Designing a minibinder for chloroplast ribosomal protein L9

A tyrosine sits on the loop that ends the target, chloroplastic 50S ribosomal protein L9 from Stylonemataceae. Beside it, strands present valines, a leucine, a histidine and a lysine. The starting design, an 81-residue minibinder, meets this surface with its first two helices.

Target: MTKRNISILLQTDIKQLGHSGTIVSVKAGYARNYLLPKKFAVLVTENIRKQAEKNFEIQQLKLKDREKKAKSLQVLLENIKVVVLKKKIGKENIIFGTVTEREIVQLLKDITGKEIDRKLINIPEIKTIGQYDLEIKILSNIIVNLELHVLPIYISV

Starting binder: DEEEELLDEEFRRLLRDFFLELRRFYRKNGRISDNTVIAYYRSFVQDLRKLARKQGASEADLKRLLAVFRRYFERFLEELQ

Folding the sequences together gives this model.
């Protein structure tokens, strides 16, 4: 009994087969009786194959562009090394409020012109003036460390 | 003119506070790296631009005050040599 494989494009992640959007070879019966009726996959026609190849190329270009932008940002940030944030203070060098990631995003935008997602920024809890480590995780493999100086602004009456 | 004198007074206050913090840093650490100098300079320029915007200062006033700041800053650097 010949058990033909057919090529299908997955519409959902299936652990034993692969991720959504990949083309896999499966037994024809498995596809015909399960994957296709459940709409977990579609048959790869010539038009679908061409579209899947185009989509893969677009994704590869996006990844290369994303990595290029991340490396450019890395170089820009690493050349800065030190940044200054000024905060109002009260007693004993305690700042009013706290230092937030939003403030760091704005500070870096003012310096570099680049808007950084605040989720990428890691800072300790900052309650006083001083010098702190500022970590920016641009990508999983691209991390920049800056020195953050928190300086006082005295309130004038 | 009175608006220019108010701007100059607030500029002098900003300048005084800047050099107080810069001298405190130098006393505590014994030196100032080029990166720290650049960061403090940039921070002052940002503060001056905010002051100028708040007071409606002209671009000419801003350039004048920046030139004054640069002269004081260069003298500070000469003191460190």
């Amino acid at each position: 009994m010949t058990k033909r494989n057919i090529s299908i494009l997955l519409q959902t992640d299936i652990k034993q087969l692969g991720h959504s959007g990949t083309i896999v070879s499966v037994k024809a019966g498995y596809a015909r009786n399960y994957l296709l009726p459940k709409k977990f996959a579609v048959l790869v026609t010539e038009n679908i194959r061409k579209q899947a190849e185009k989509n893969f190329e677009i994704q590869q270009l996006k990844l290369k562009d994303r990595e290029k932008k991340a490396k450019s940002l890395q170089v820009l940030l690493e050349n800065i090394k030190v940044v200054v944030l000024k905060k109002k203070i009260g007693k004993e060098n305690i700042i009013f409020g706290t230092v937030t990631e939003r403030e760091i995003v704005q500070l870096l935008k003012d310096i570099t012109g680049k808007e950084i997602d605040r989720k990428l920024i890691n800072i300790p809890e900052i309650k006083t003036i001083g010098q702190y480590d500022l970590e920016i995780k641009i990508l999983s493999n691209i991390i920049v460390n800056l020195e953050l100086h928190v300086l006082p602004i005295y309130i004038s009456v | 003119d009175e608006e220019e004198e108010l701007l100059d007074e607030e500029f002098r206050r900003l300048l005084r506070d800047f050099f107080l913090e810069l001298r405190r840093f130098y006393r505590k650490n014994g030196r100032i790296s080029d990166n720290t100098v650049i960061a403090y300079y940039r921070s002052f320029v940002q503060d001056l631009r905010k002051l100028a915007r708040k007071q409606g200062a002209s671009e000419a006033d801003l350039k004048r005050l920046l030139a004054v700041f640069r002269r004081y800053f260069e003298r500070f650097l000469e003191e460190l040599q």

All structures and shifts in binding here are computed, not measured. Each mutant is built from the parent, the best design so far, and compared with it. Changes are always in the binder.

1. Is R24T with F25L likely to harm binding? No, it is likely neutral, and the parent stays. On helix 1, R24 gives up its hydrogen bond to target Y154, and L25 only grazes target Q131 and H149, where F25 rests against H149. Both original contacts seem dispensable.

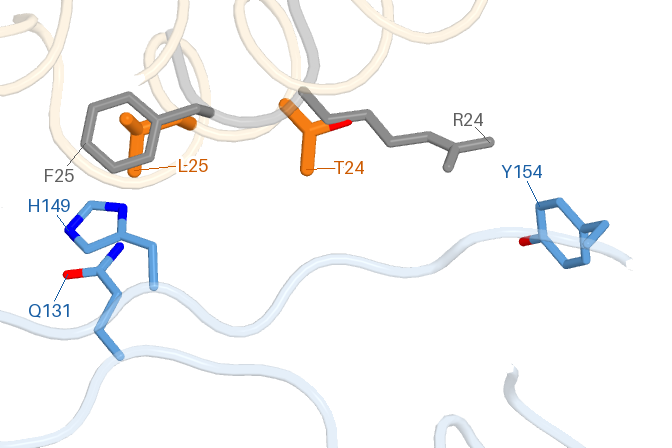
R24T and F25L near target Q131, H149 and Y154, with old side chains gray, new ones orange and target residues blue. Dashes in these pictures mark polar contacts in a single prediction; some don't hold up in repeat predictions, and the text doesn't count them.

2. Is it true that Y40E with D47L binds more poorly than the parent? Yes, far more poorly by prediction. On helix 2, Y40 covers target V84, H149 and L151 and hydrogen-bonds to H149, while D47 forms a salt bridge with target K86. The mutant cannot be placed reliably, plausibly because it puts charge on a greasy patch and leaves the lysine unpaired.

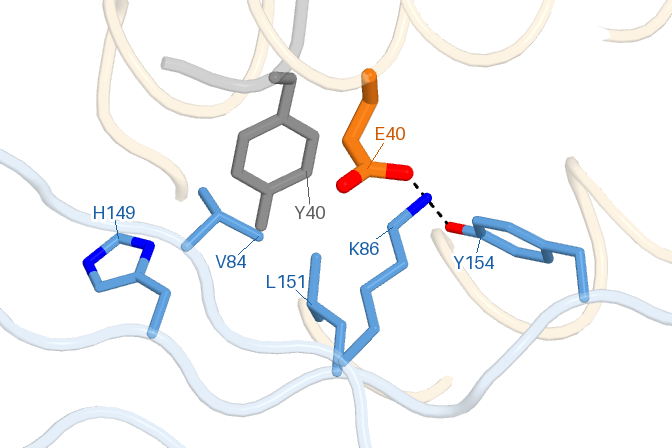
Y40E near target V84, H149 and L151.

3. How does N35W with S43W rate? Most likely very harmful. On helix 2, N35 lies against target K81 and S43 against target V84. No dependable binding arrangement emerges, perhaps because tryptophan is too bulky for one or both places.

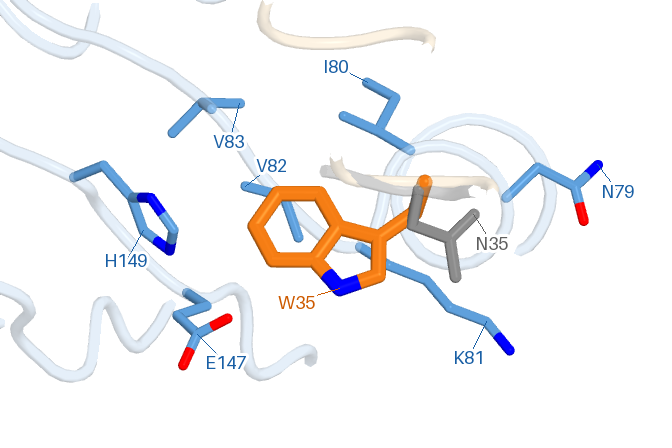
N35W near target K81 and V82, overlaid on the parent's pose.

4. Which binds more tightly, the parent or F25M with S43D? The parent, by a wide predicted margin. The mutant's placement is uncertain. Since F25 has already tolerated leucine, suspicion falls on D43, which would press a charge against target V84.

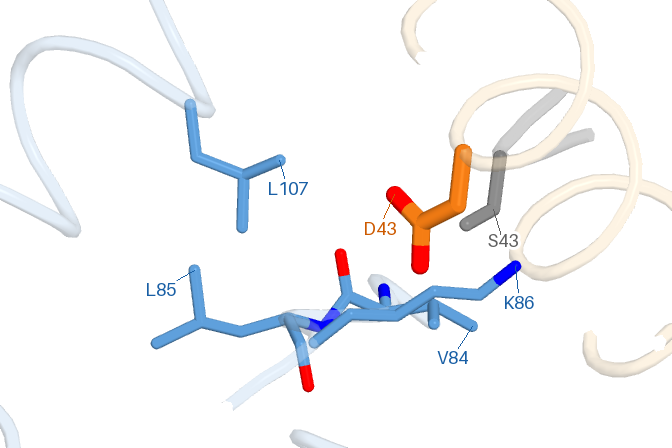
S43D near target V84 and K86, overlaid on the parent's pose.

5. Does E21K with N35Y impair binding? Yes, severely in the prediction. E21, on helix 1, touches target P152, and N35 touches target K81. The mutant finds no convincing fit, and the contacts cannot say whether the reversed charge or the added ring is responsible.

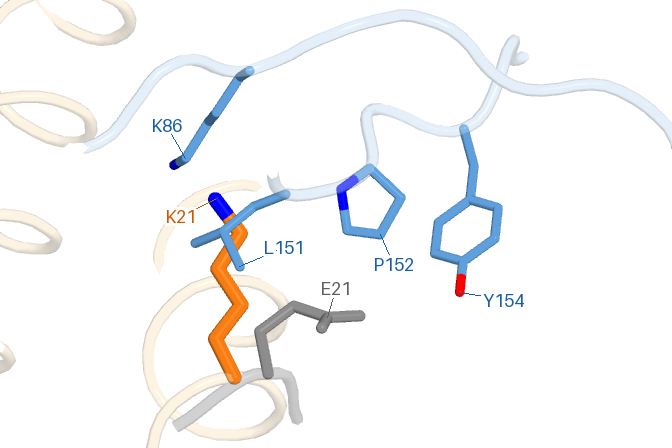
E21K near target L151, P152 and Y154, overlaid on the parent's pose.

6. Is R13V with Y40L likely to be harmful? Yes, likely very harmful, with no trustworthy pose. R13, on helix 1, merely brushes target S156, so Y40 is the likelier loss. Leucine stays hydrophobic but has neither the broad ring nor the hydroxyl to offer target H149.

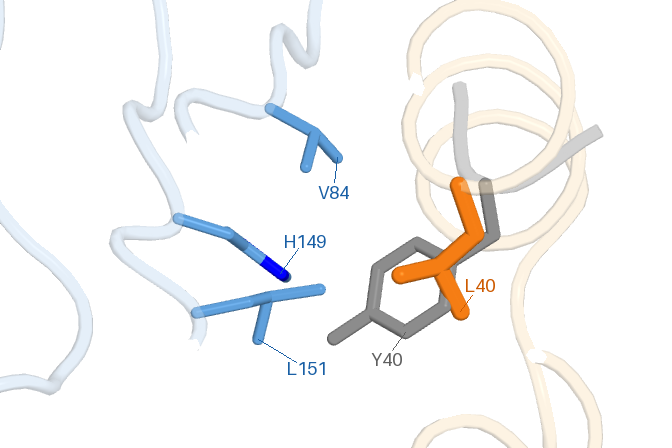
Y40L near target V84, H149 and L151, overlaid on the parent's pose.

7. Would a colleague be right to expect weaker binding from N35Q with Y40H? Yes, the prediction is much weaker, and the docking is unresolved. Glutamine lengthens the side chain beside target K81. Histidine keeps a ring at 40, but is probably too short and polar to cover target V84 and L151.

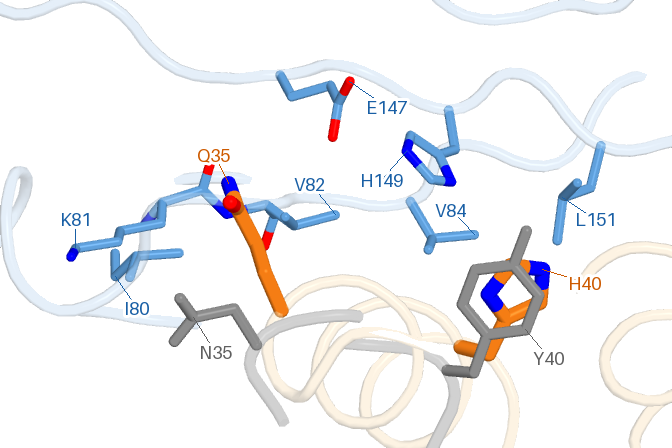
N35Q and Y40H near target K81, V84 and H149, overlaid on the parent's pose.

8. How should we rate N35V with T36L? Most likely neutral, so the parent stays. The binder sits differently: position 35 leaves target K81 to graze Q131 and H149, while position 36 trades light contact with target V82 and H149 for light contact with L151. The added hydrophobic surface seems to find little to grip.

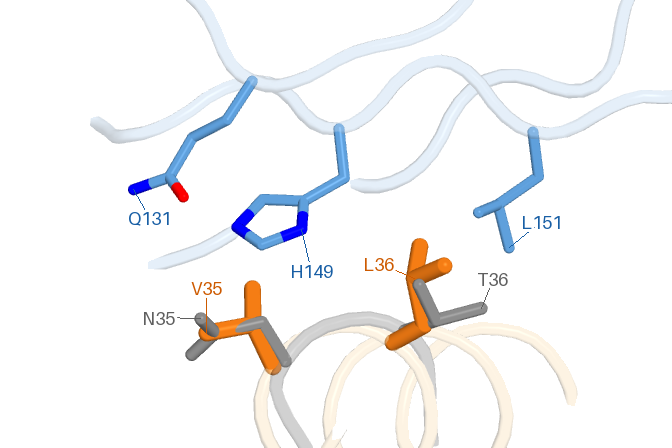
N35V and T36L near target Q131, H149 and L151, with the parent overlaid on the mutant's pose.

9. Which binds more tightly, the parent or N35S with A39G? The mutant is predicted to, and it becomes the parent. S35 keeps the contact with target K81, while G39 only skims target V82 and V84, where alanine leaned on V82. Binder R42 gains a hydrogen bond to the backbone of target V82, and binder F25 now also rests on target Q131. Smaller side chains may let helix 2 settle closer, though neither change is tested alone.

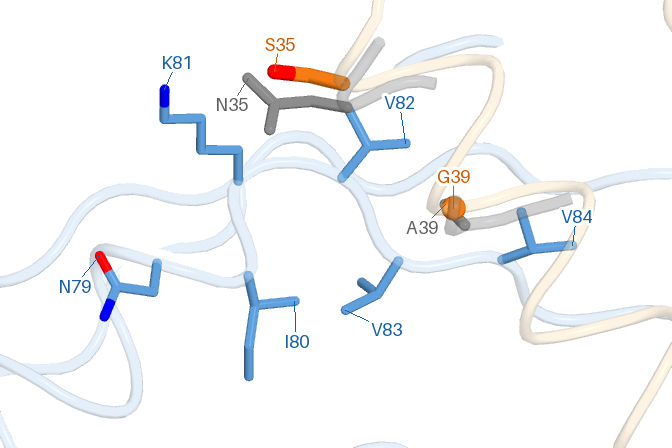
N35S and A39G near target K81, V82 and V84.

10. Does D17N with R42L impair binding? Yes, a large loss is predicted. Position 17, on helix 1, loses its faint contact with target Y154. R42 bonds to the backbone of target V82 and lies along I111, whereas L42 meets target V82 and V84 in an altered pose. Leucine's side chain cannot donate that hydrogen bond, which may be what holds the helix in register.

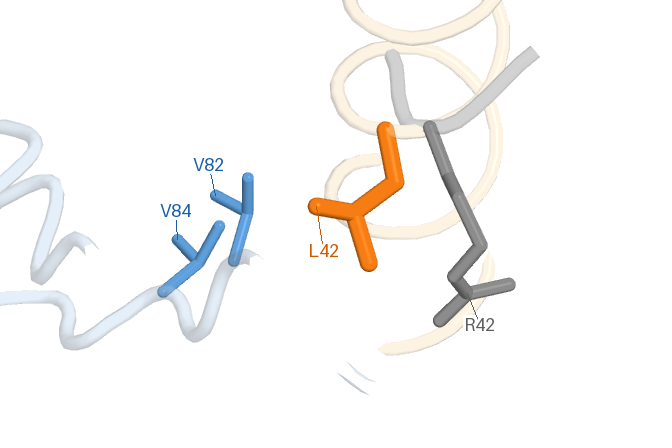
R42L near target V82 and V84, with the parent overlaid on the mutant's pose.

11. Is E21D with F25L likely to hurt? No, it is likely neutral and is not kept. The shorter D21 retains target L151 but loses P152, and L25 makes only glancing contact with target Q131 and H149. This stretch of helix 1 appears to tolerate trimming.

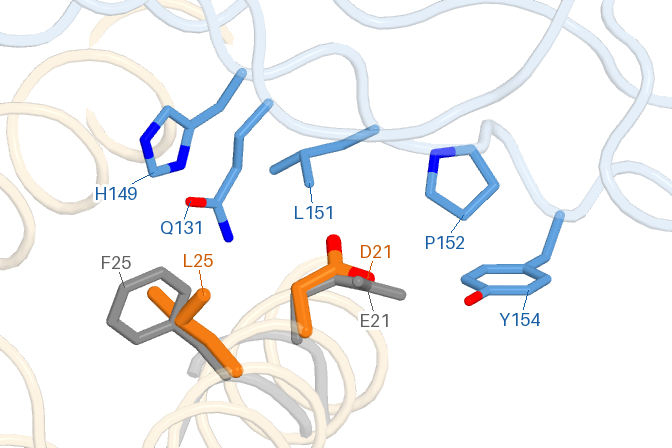
E21D and F25L near target H149, L151 and P152.

12. Is it true that Y40I with Q46L binds worse than the parent? Yes, it is modelled as far worse. The binder shifts, and I40 keeps none of the tyrosine's contacts. Position 46, on helix 2, moves from the fringe of target D110 and I111 onto K81, which apparently does not compensate.

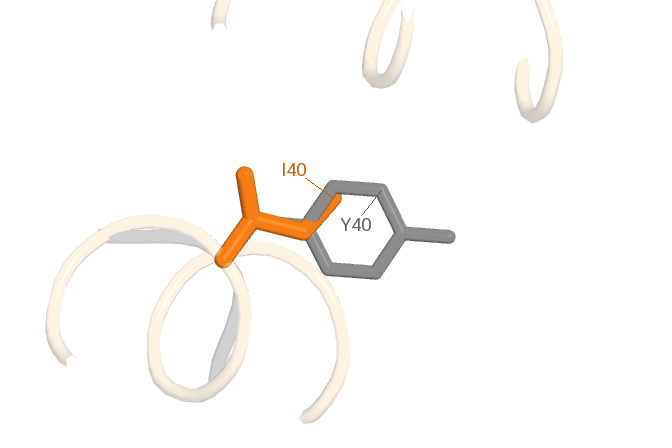
Y40I, with the parent overlaid on the mutant's pose and no target residue close enough to draw.

13. How does Y40L with S43Y rate? Most likely very damaging, with no clear placement. In this parent, S43 both touches target V84 and hydrogen-bonds to K86. A tyrosine there may crowd the strand, and it does not make up for removing the one at 40.

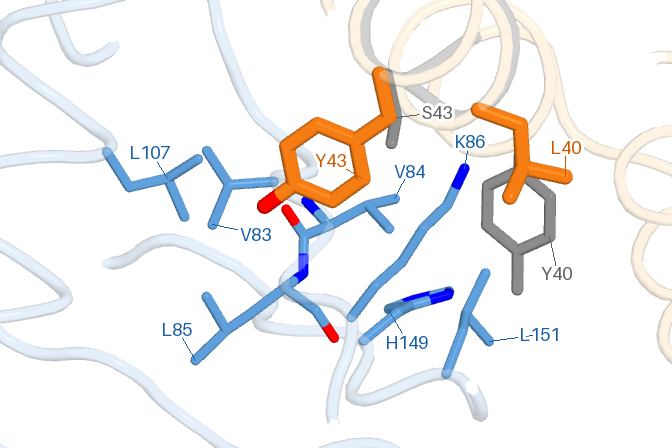
Y40L and S43Y near target V84, K86 and H149, overlaid on the parent's pose.

14. Which holds the target better, the parent or L20T with S35I? The parent, as computed. On helix 1, L20 lies against target Y154, a contact the smaller, more polar threonine loses. The pose changes, and I35 meets target Q131 instead of K81. Either change could explain the drop.

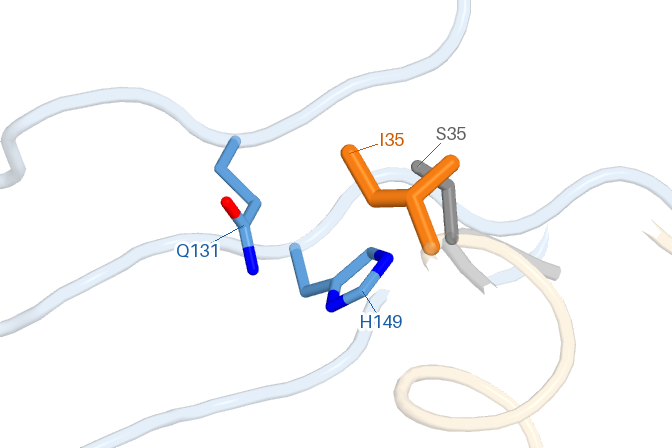
S35I near target Q131 and H149, with the parent overlaid on the mutant's pose.

15. Does R13E with D17A impair binding? No, predicted binding improves, and this mutant becomes the parent. E13 rests on target I155, where R13 has no lasting contact, and A17 sits against target Y154, which D17 only brushes. Binder L14 also gains target I155, and binder D47 and K50 gain V157. Alanine plausibly suits the ring better than a carboxylate does, letting the target's tail lie along the binder, but the two changes share the credit.

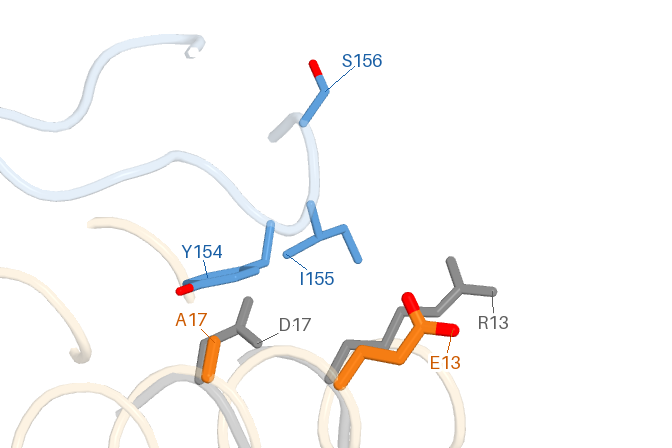
R13E and D17A near target Y154, I155 and S156.

16. Is Q46L with K54R likely to be harmful? Yes, a loss is likely. The binder repositions, with L46 against target K81 and V82 rather than near D110 and I111, and position 54 loses its light touch on target S156. Leucine at 46 may favor a competing, poorer arrangement.

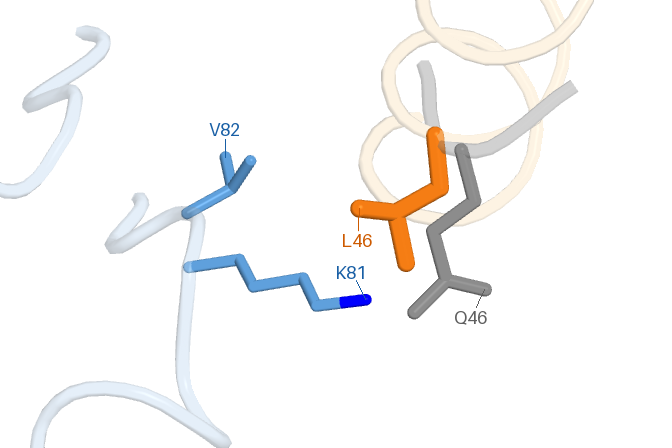
Q46L near target K81 and V82, with the parent overlaid on the mutant's pose.

17. Should we expect weaker binding from L20A with Q46L? Yes, much weaker by prediction. L46 again meets target K81 in a changed pose, and A20 loses target Y154. The drop exceeds that of the previous mutant, suggesting that the leucine at 20 matters.

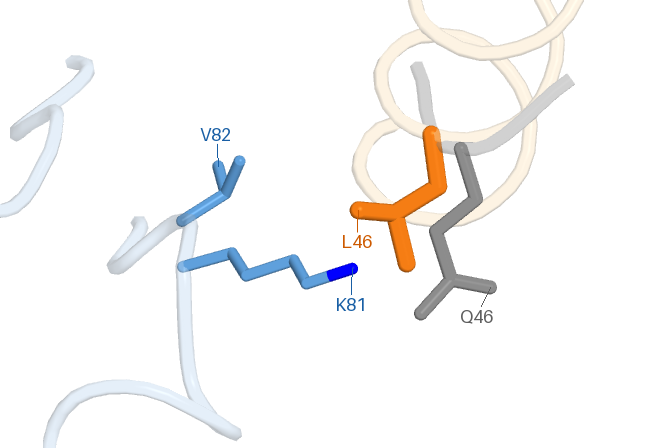
Q46L near target K81 and V82, with the parent overlaid on this mutant's pose.

18. How does Q46R with D47S rate? Most likely very harmful, and no reliable complex is predicted. Serine cannot reproduce D47's salt bridge to target K86, and the contact with target V157 is also at stake. Arginine at 46 might pair with target D110, but there is no sign of rescue.

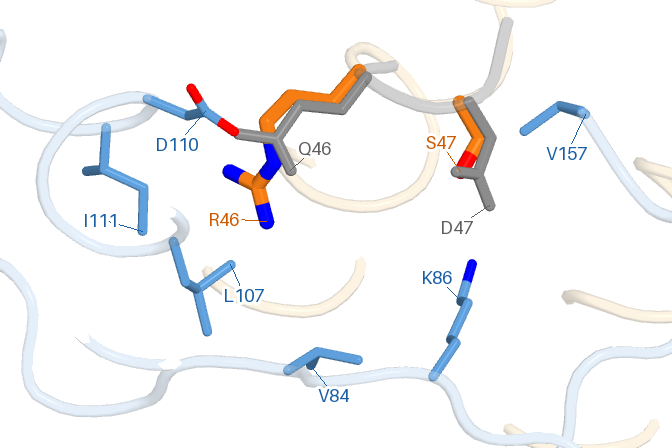
Q46R and D47S near target K86, D110 and V157, overlaid on the parent's pose.

The best design is mutant 15, which carries R13E, D17A, N35S and A39G. It is predicted to bind far better than the start, with a confidently modelled interface.

Final binder: DEEEELLDEEFRELLRAFFLELRRFYRKNGRISDSTVIGYYRSFVQDLRKLARKQGASEADLKRLLAVFRRYFERFLEELQ

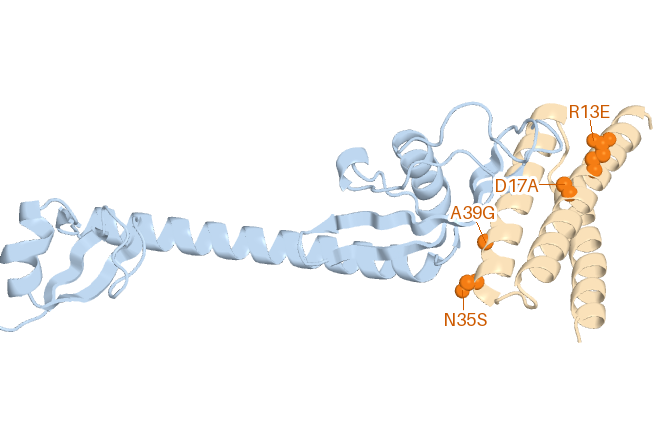
The final complex, with the target pale blue, the binder pale orange and side chains that differ from the start as orange spheres.

The predictions favor a tyrosine at binder position 40, covering target V84, H149 and L151 and hydrogen-bonding to H149. Around it on helix 2, they favor an arginine at 42 for the backbone of target V82, a serine at 43 and an aspartate at 47 for target K86, and small residues at 35 and 39. On helix 1, they favor alanine at 17 and leucine at 20 against target Y154, with E13 and L14 beside target I155. Positions 24 and 25 look more forgiving.

The predictions argue against replacing Y40, placing large rings at 35 or 43, putting charge at 43, removing the acid at 47 or using leucine at 46. Because every mutant carries two changes, each single-position preference remains an inference.